# A minibinder along the strand edge of a Micromonospora dehydratase

A lone tryptophan marks one end of the site on this target, a 3-hydroxyacyl-[acyl-carrier-protein] dehydratase from Micromonospora sp. Llam0. From it, an arginine-rich stretch of strand runs beside a helix.

Target sequence: MTPLDRVLEIQPGRRGVAIMNIPATLSLFDSHFPRFPVLPGVLLLQAMARLSSRVVGDGWRLRAAHRIQFRRFVQPGDQVVITAEVTADTDEVIELRAKAQIADSTVATARRLVLERV

Starting 85-residue minibinder: PDPDIKKAMKVYQVLAQFIAGPGAPNAGEPVDITEEQAKEFLPIVEKAYKKAKKAKKKDKKLIRLLMAQIITLKIRLKIFANDFN

The two are predicted to dock like this:
């Protein structure tokens, strides 16, 4: 599992920015895929969700994710910048949009991450 | 073709972008997910994986793909459980 390596910014309840570095030594690349190592898209979603949790704080959990797109491959040696931004905030639901970038190129987006109070 | 494996390949159509990213057949199409979907899909894919592993002539490509689906679904369930370990 690849964690967020460094949180660059947290504006509580508003937005966050973090870095995830992709080490070449991850064993998942042995089987995903032979001769073409790529990070599974679900790990980008995990990074977005983890950062979103840091932005909103304890007491919330992901209920749904909507309009997720994976635009570019992420490979060993890449540095991925994750951004998450609150777009709606009520007593019961917080919504965020999130993206993942390598050197200003967008590699993944999620338009609506829906968090509900635990 | 085995009906359990056929079912698991229909699940792949939904999971493809989470596994293959821009290389997936539905690349570019926005995808929605829920916790209930992952709970429904995981036993379907696990059943197919067990059958593929027991086959007399093993299809290594199929086994690899089914394992990727299982790993993807397990990670999705951890995300919904707020379990990032």
């Amino acid at each position: 599992m690849t964690p967020l390596d460094r949180v660059l910014e947290i504006q509580p309840g508003r937005r966050g920015v973090a870095i995830m570095n992709i080490p070449a030594t991850l064993s998942l690349f042995d089987s995903h895929f032979p001769r073409f190592p790529v990070l599974p898209g679900v790990l980008l979603l995990q990074a977005m969700a983890r950062l979103s949790s840091r932005v909103v704080g304890d007491g919330w959990r992901l209920r749904a994710a909507h309009r997720i797109q994976f635009r570019r491959f992420v490979q060993p040696g890449d540095q991925v910048v994750i951004t998450a931004e609150v777009t709606a905030d009520t007593d019961e639901v917080i919504e965020l949009r999130a993206k993942a970038q390598i050197a200003d190129s967008t590699v993944a987006t999620a338009r609506r991450l829906v968090l509900e109070r635990v | 073709p085995d009906p359990d494996i056929k079912k698991a390949m229909k699940v792949y159509q939904v999971l493809a972008q989470f596994i293959a990213g821009p290389g997936a057949p539905n690349a570019g199409e926005p995808v929605d997910i829920t916790e209930e979907q992952a709970k429904e899909f995981l036993p379907i894919v696990e059943k197919a994986y067990k059958k593929a592993k027991k086959a007399k002539k093993k299809d290594k490509k199929l086994i690899r793909l089914l394992m990727a689906q299982i790993i993807t679904l397990k990670i999705r369930l951890k995300i919904f459980a707020n379990d990032f370990n």

All structures and effects here were computed, and none was confirmed by experiment. Each step mutated the binder and was compared with the working design, the best one so far.

## The paired strand and the first helix

The first step was D32G. Binder Asp32 had rested against the target's His66 and hydrogen-bonded to the backbone of Arg67. The predicted loss was large, and no reliable pose emerged. Glycine probably cost both those contacts and the stiffness of the binder's strand.

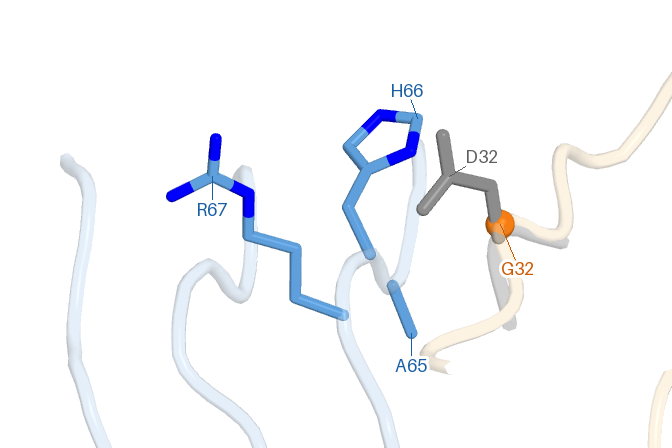
D32G beside target Ala65, His66 and Arg67, with the old side chain gray, the new one orange and target residues blue. Dashes in these pictures mark polar contacts in a single prediction; the description keeps to bonds found in a majority of the models.

In I19W+G21A, Ile19 had lain against the target's His32, hydrogen-bonding to it through the backbone, while Gly21 had grazed Phe70. This variant was also predicted to bind far worse. It had no dependable pose; either added bulk might have caused crowding.

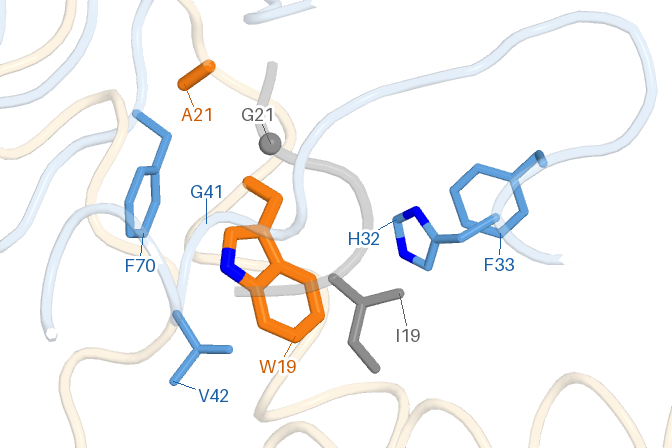
I19W+G21A laid onto the earlier pose, with target His32, Phe33 and Phe70.

## The strand and the tail

V31I+N82G changed a valine whose backbone paired with the target's Arg67 and Ile68, and an asparagine that brushed Ser53 and Trp60. The predicted effect was positive, and the pair was adopted. Ile31 kept the pairing and added side-chain contact with Ile68, while Gly82 only skimmed Arg61. Better hydrophobic packing is plausible, though neither mutation was isolated.

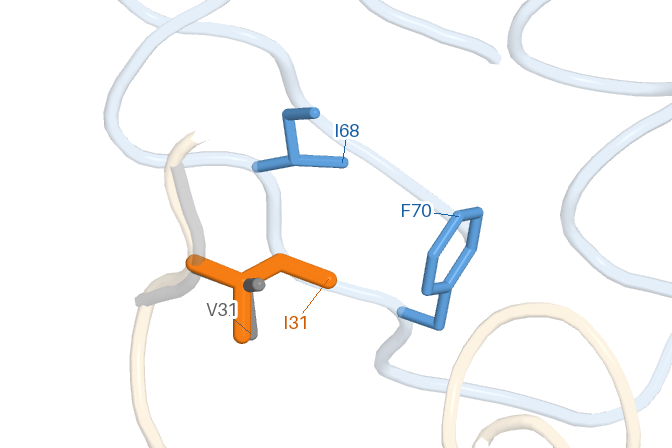
V31I with target Ile68 and Phe70.

Next came E29T+G82L, at positions in faint contact with the target's Ile68 and Arg61, respectively. A predicted gain made this the working design. Thr29 remained peripheral, but Leu82 settled against Trp60 and Arg61, and binder Phe80 gained a backbone hydrogen bond with target Leu62. Leucine likely suited the indole ring and arginine's aliphatic stem.

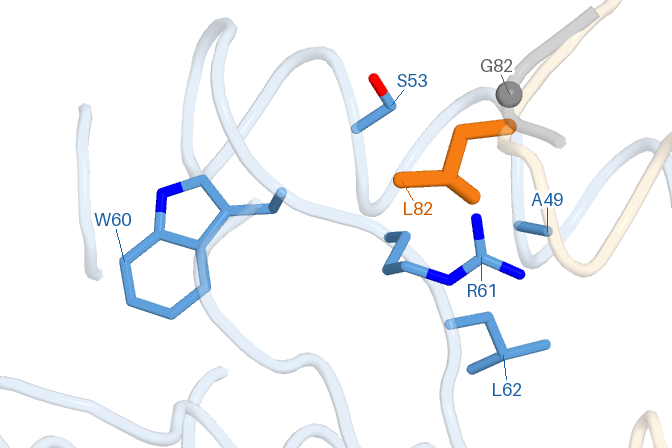
G82L with target Trp60, Arg61 and Leu62.

F80I+L82V replaced that leucine along with Phe80, which had covered the target's Leu62, Arg63 and Ala64. The pair was predicted to destabilize the complex severely. The pose shifted, Ile80 retained only Leu62, and Val82 left Trp60. These shorter, beta-branched side chains may have lacked the necessary reach.

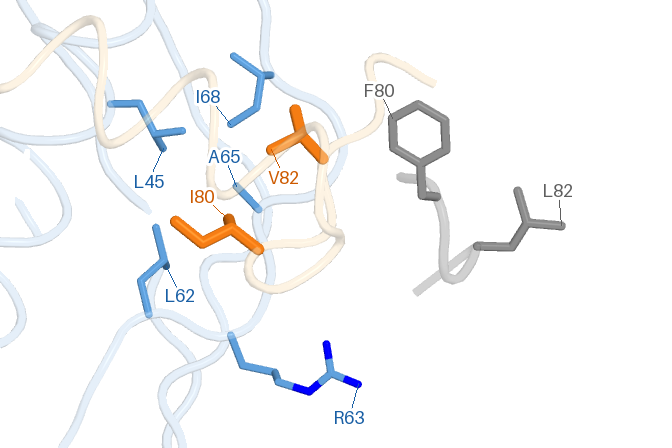
F80I+L82V, with the old binder laid onto the new pose near target Leu62, Arg63 and Ile68.

L82G alone then removed the side chain lying against the target's Trp60 and Arg61. The design was predicted to bind worse. Gly82 made no lasting contact, and binder Phe80 lost its backbone bond to Leu62. Since Thr29 was still present, this supported leucine as the source of the earlier gain.

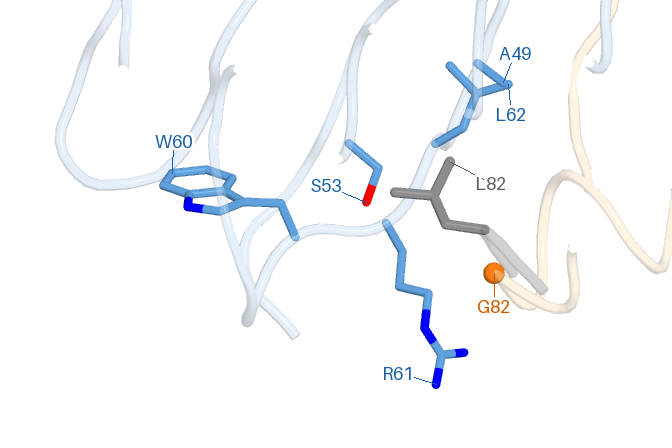
L82G with target Trp60, Arg61 and Leu62.

## The third helix

R76L altered an arginine that had only just reached the target's Val42. The predicted gain was large, and Leu76 was carried forward. It nestled against Val42, while binder Phe18 reached Leu45 and Ile31 regained Ile68, although Ile33 lost side-chain contacts. A hydrocarbon presumably fitted this nonpolar patch better than a charge that was costly to bury.

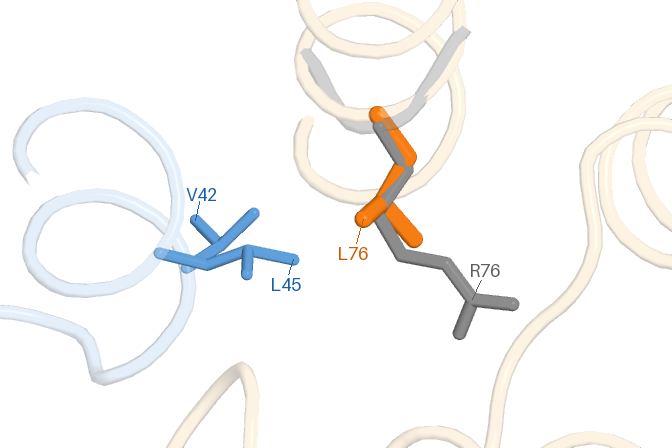
R76L with target Val42 and Leu45.

In Q17E+F80L, Gln17 had leaned on the target's Phe70, and Phe80 again spanned Leu62 to Ala64. The predicted effect was strongly negative. Glu17 kept its contact, but Leu80 lost Ala64 and the backbone bond to Leu62. Both replacements of Phe80 thus accompanied large losses, suggesting that the ring mattered, though neither was tested alone.

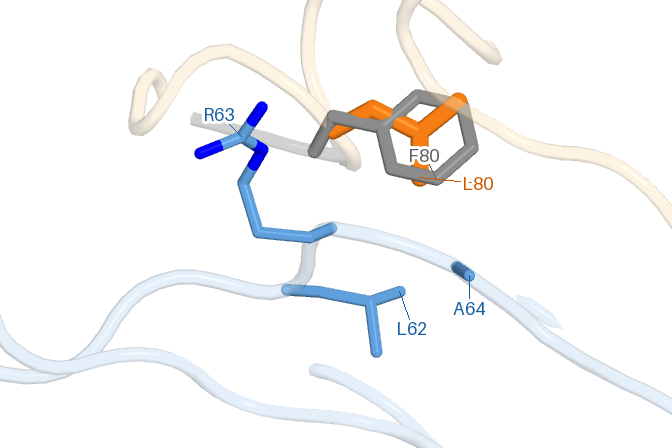
F80L with target Leu62, Arg63 and Ala64.

## Around the target's arginines

E35D+A81S shortened Glu35, which then formed salt bridges with the target's Arg61 and Arg63, and changed Ala81, at the fringe of Arg61. Predicted binding was about the same, so neither was kept. Asp35 lost the salt bridges but preserved its backbone bond and packing with Arg63; Ser81 grazed Trp60. The ion pairs apparently contributed little.

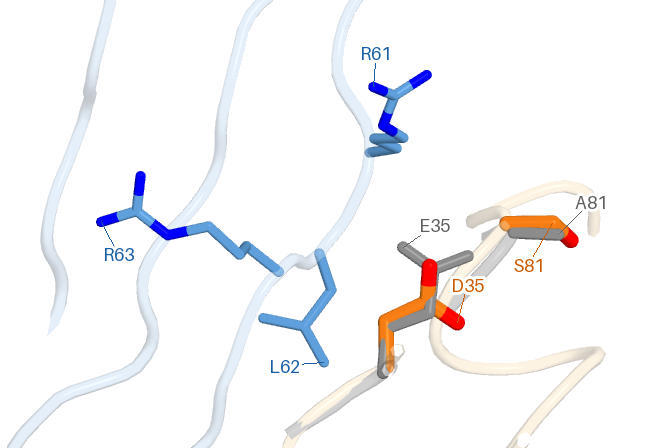
E35D+A81S with target Arg61, Leu62 and Arg63.

For T34N+E40K, Thr34 had sat against the target's Ala64, and Glu40 had no steady partner. The predicted effect was neutral, leaving the working design in place. Asn34 still met Ala64, and Lys40 stayed clear of the target, which probably made the charge reversal harmless.

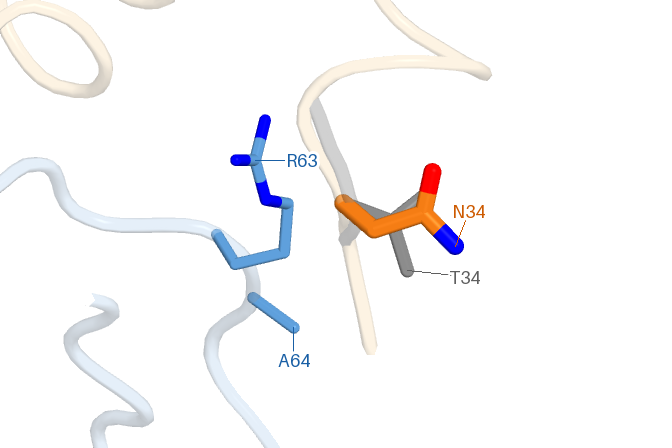
T34N with target Arg63 and Ala64.

## The target's helix and the far end of its strand

I19L+F84L involved Ile19, with its backbone bond to the target's His32, and Phe84, which lay across Gln46, Ala49 and Arg50. A predicted loss followed. Both leucines preserved those contacts, and Leu84 added a backbone bond to Arg50, so the contacts did not explain the result.

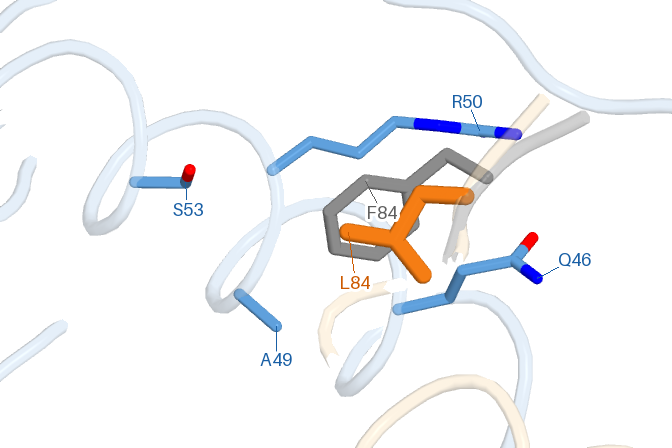
F84L with target Gln46, Ala49 and Arg50.

I31Y+F84S changed the same phenylalanine together with Ile31, the neighbor of the target's Ile68. The variant was predicted to bind much worse. Tyr31 kept the strand pairing and extended to Phe70, but Ser84 let go of the helix, and binder Phe80 lost contacts. The uncovered helix was a likely cause, although tyrosine's bulk could have contributed.

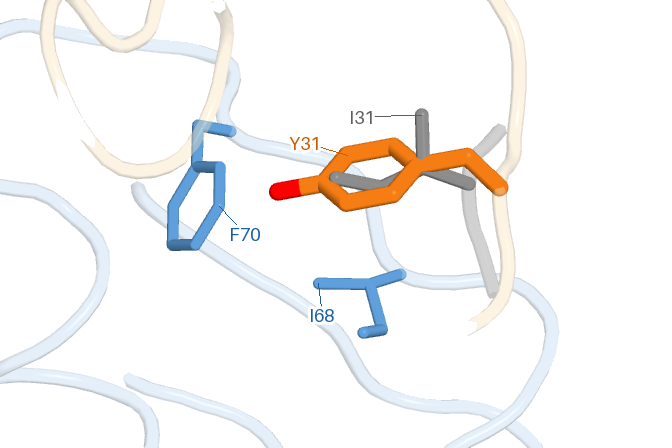
I31Y with target Ile68 and Phe70.

P30I replaced a proline resting on the target's Arg67 and Gln69. There was no clear predicted gain or loss, and proline stayed. Isoleucine met the same partners, suggesting that proline's rigidity was dispensable.

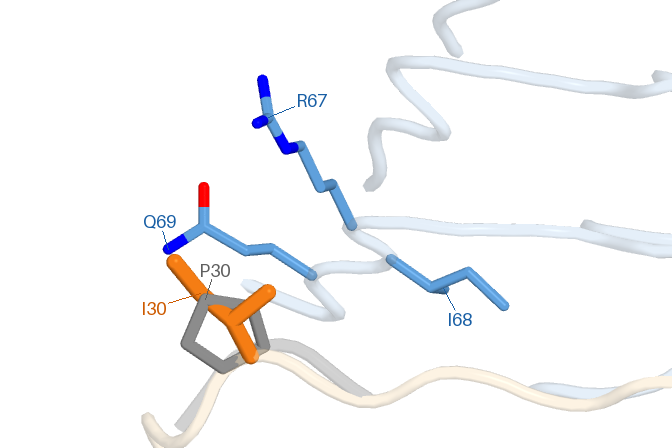
P30I with target Arg67, Ile68 and Gln69.

F84W enlarged the ring lying over the target's Gln46, Ala49 and Arg50. Predicted binding scarcely moved, and Phe84 was retained. Tryptophan touched the same residues, so its extra area seemingly found nothing useful to cover.

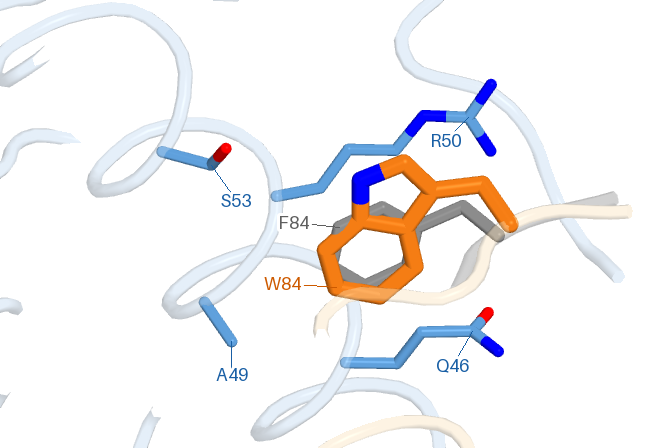
F84W with target Gln46, Ala49 and Arg50.

## The tryptophan patch and the rim

T34N+L82G revisited Thr34, against the target's Ala64, and Leu82, now contacting Ser53, Trp60 and Arg61. The predicted effect was roughly nil, and neither was adopted. Asn34 held Ala64, while Gly82 merely brushed Arg61. L82G had earlier brought a predicted loss; perhaps Leu76 made the tail less important, but the contacts did not settle this.

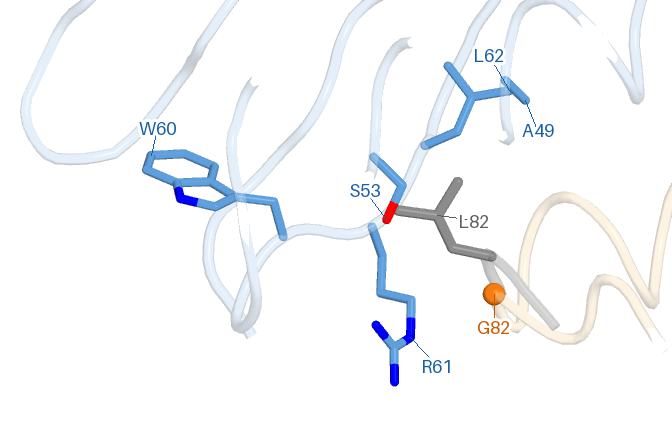
L82G with target Ser53, Trp60 and Arg61.

I19M+L82G removed the same leucine and changed Ile19, whose backbone bonded to the target's His32. Again predicted binding held level, and the working design stood. Met19 lost that bond and loosely touched the surrounding residues. Gly82 gave up Trp60, but binder Ala81 bonded to Arg61 and Phe84 reached Ser53, possibly compensating.

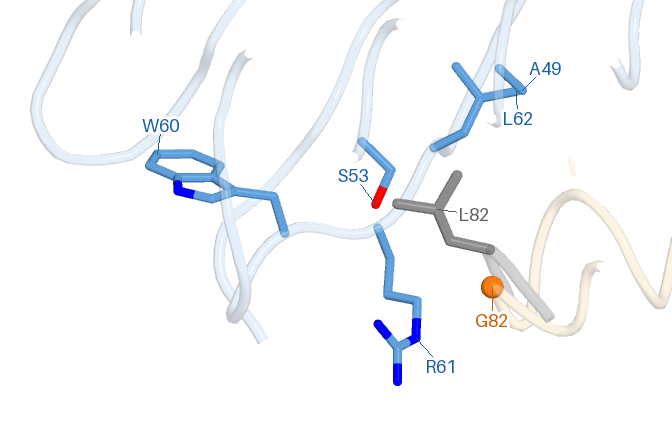
L82G with target Ala49, Ser53, Trp60 and Arg61.

With I19T+I31M, the old residues had engaged the target's His32 and Ile68, respectively. The pair was predicted to destabilize the complex. Yet Thr19 kept its backbone bond, and Met31 kept the pairing while also reaching Phe70. The contacts offered no explanation, though methionine favors strands less than isoleucine does.

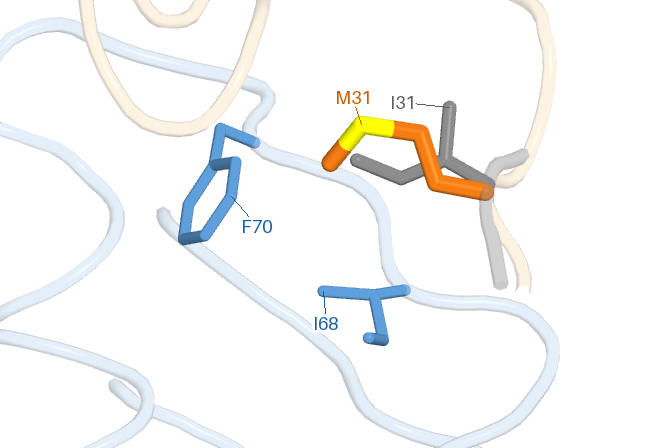
I31M with target Ile68 and Phe70.

D32Q returned to Asp32, which by then lay against the target's His66 and hydrogen-bonded to both it and the Arg67 backbone. The predicted effect was negligible, so aspartate remained. Gln32 kept the His66 contacts but lost the bond to Arg67. Set beside D32G, this suggested that having a side chain here mattered more than its charge.

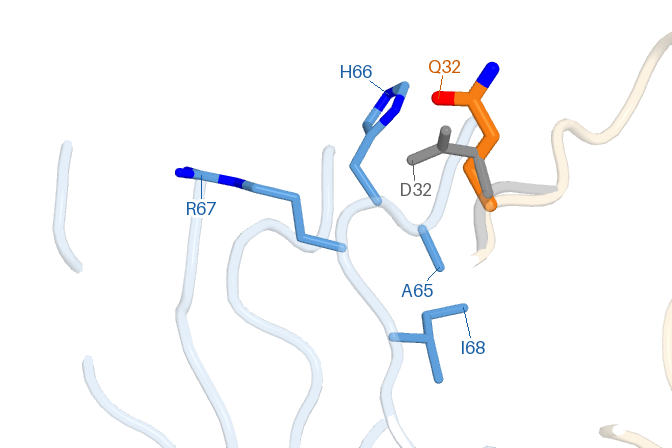
D32Q with target His66 and Arg67.

I5V+L82G combined Ile5, away from the interface, with the leucine on the target's Ser53, Trp60 and Arg61. Predicted binding was essentially unchanged, and the pair was dropped. Val5 found no partner and Gly82 hardly reached Arg61. New contacts from binder Ile19, Ala20 and Ala68 to the target's Phe29 and Phe33 may have offset the missing leucine.

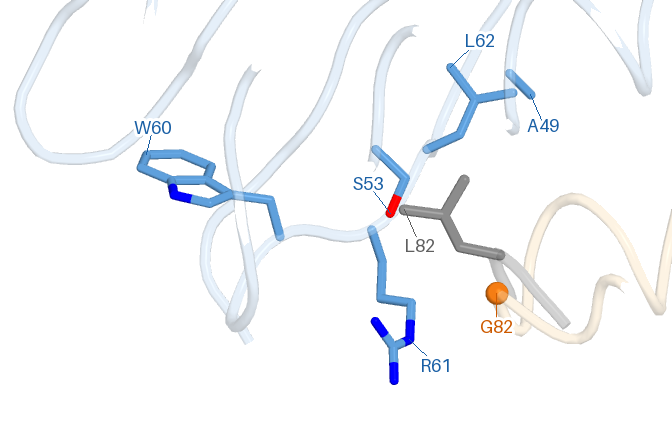
L82G with target Ser53, Trp60, Arg61 and Leu62.

## What this target wants

The best design carried E29T+V31I+R76L+N82L. It was predicted to bind far better than the start, with a confidently modelled interface.

Final sequence: PDPDIKKAMKVYQVLAQFIAGPGAPNAGTPIDITEEQAKEFLPIVEKAYKKAKKAKKKDKKLIRLLMAQIITLKILLKIFALDFN

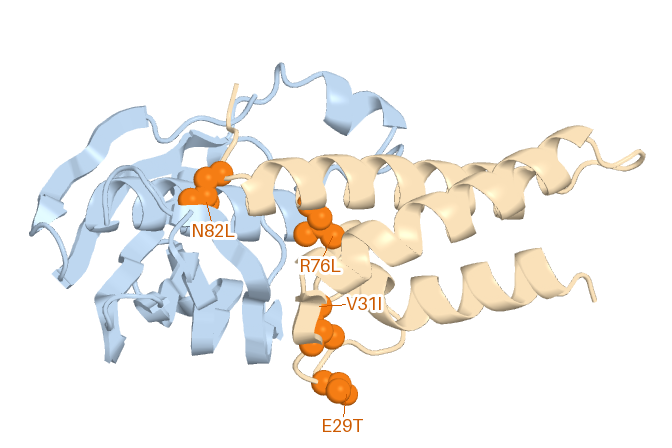
The whole final complex, with the target pale blue, the binder pale orange and side chains that differ from the start as orange spheres.

The predictions favor a binder strand whose backbone, at positions 31 and 33, pairs with the target's Ala65, Arg67 and Ile68. Isoleucine suited position 31, and either aspartate or glutamine served at 32, facing His66. Beside this strand they favor a hydrophobic surface around the target's Val42, above all leucine at binder position 76. Binder Phe18 and Pro22 covered the target's Phe70 but were never varied.

Aromatic rings appear preferable at binder position 80, over the target's Leu62 to Ala64, and at 84, over its helix, although the evidence for needing them came from paired mutations. Leucine at 82 helped against Trp60 but seemed dispensable later. The salt bridges from binder Glu35 appeared optional.

The predictions argue against arginine at 76 and glycine at 32. More tentatively, they disfavor smaller side chains at 80 and 84, tyrosine or methionine at 31, and added bulk around 19 and 21.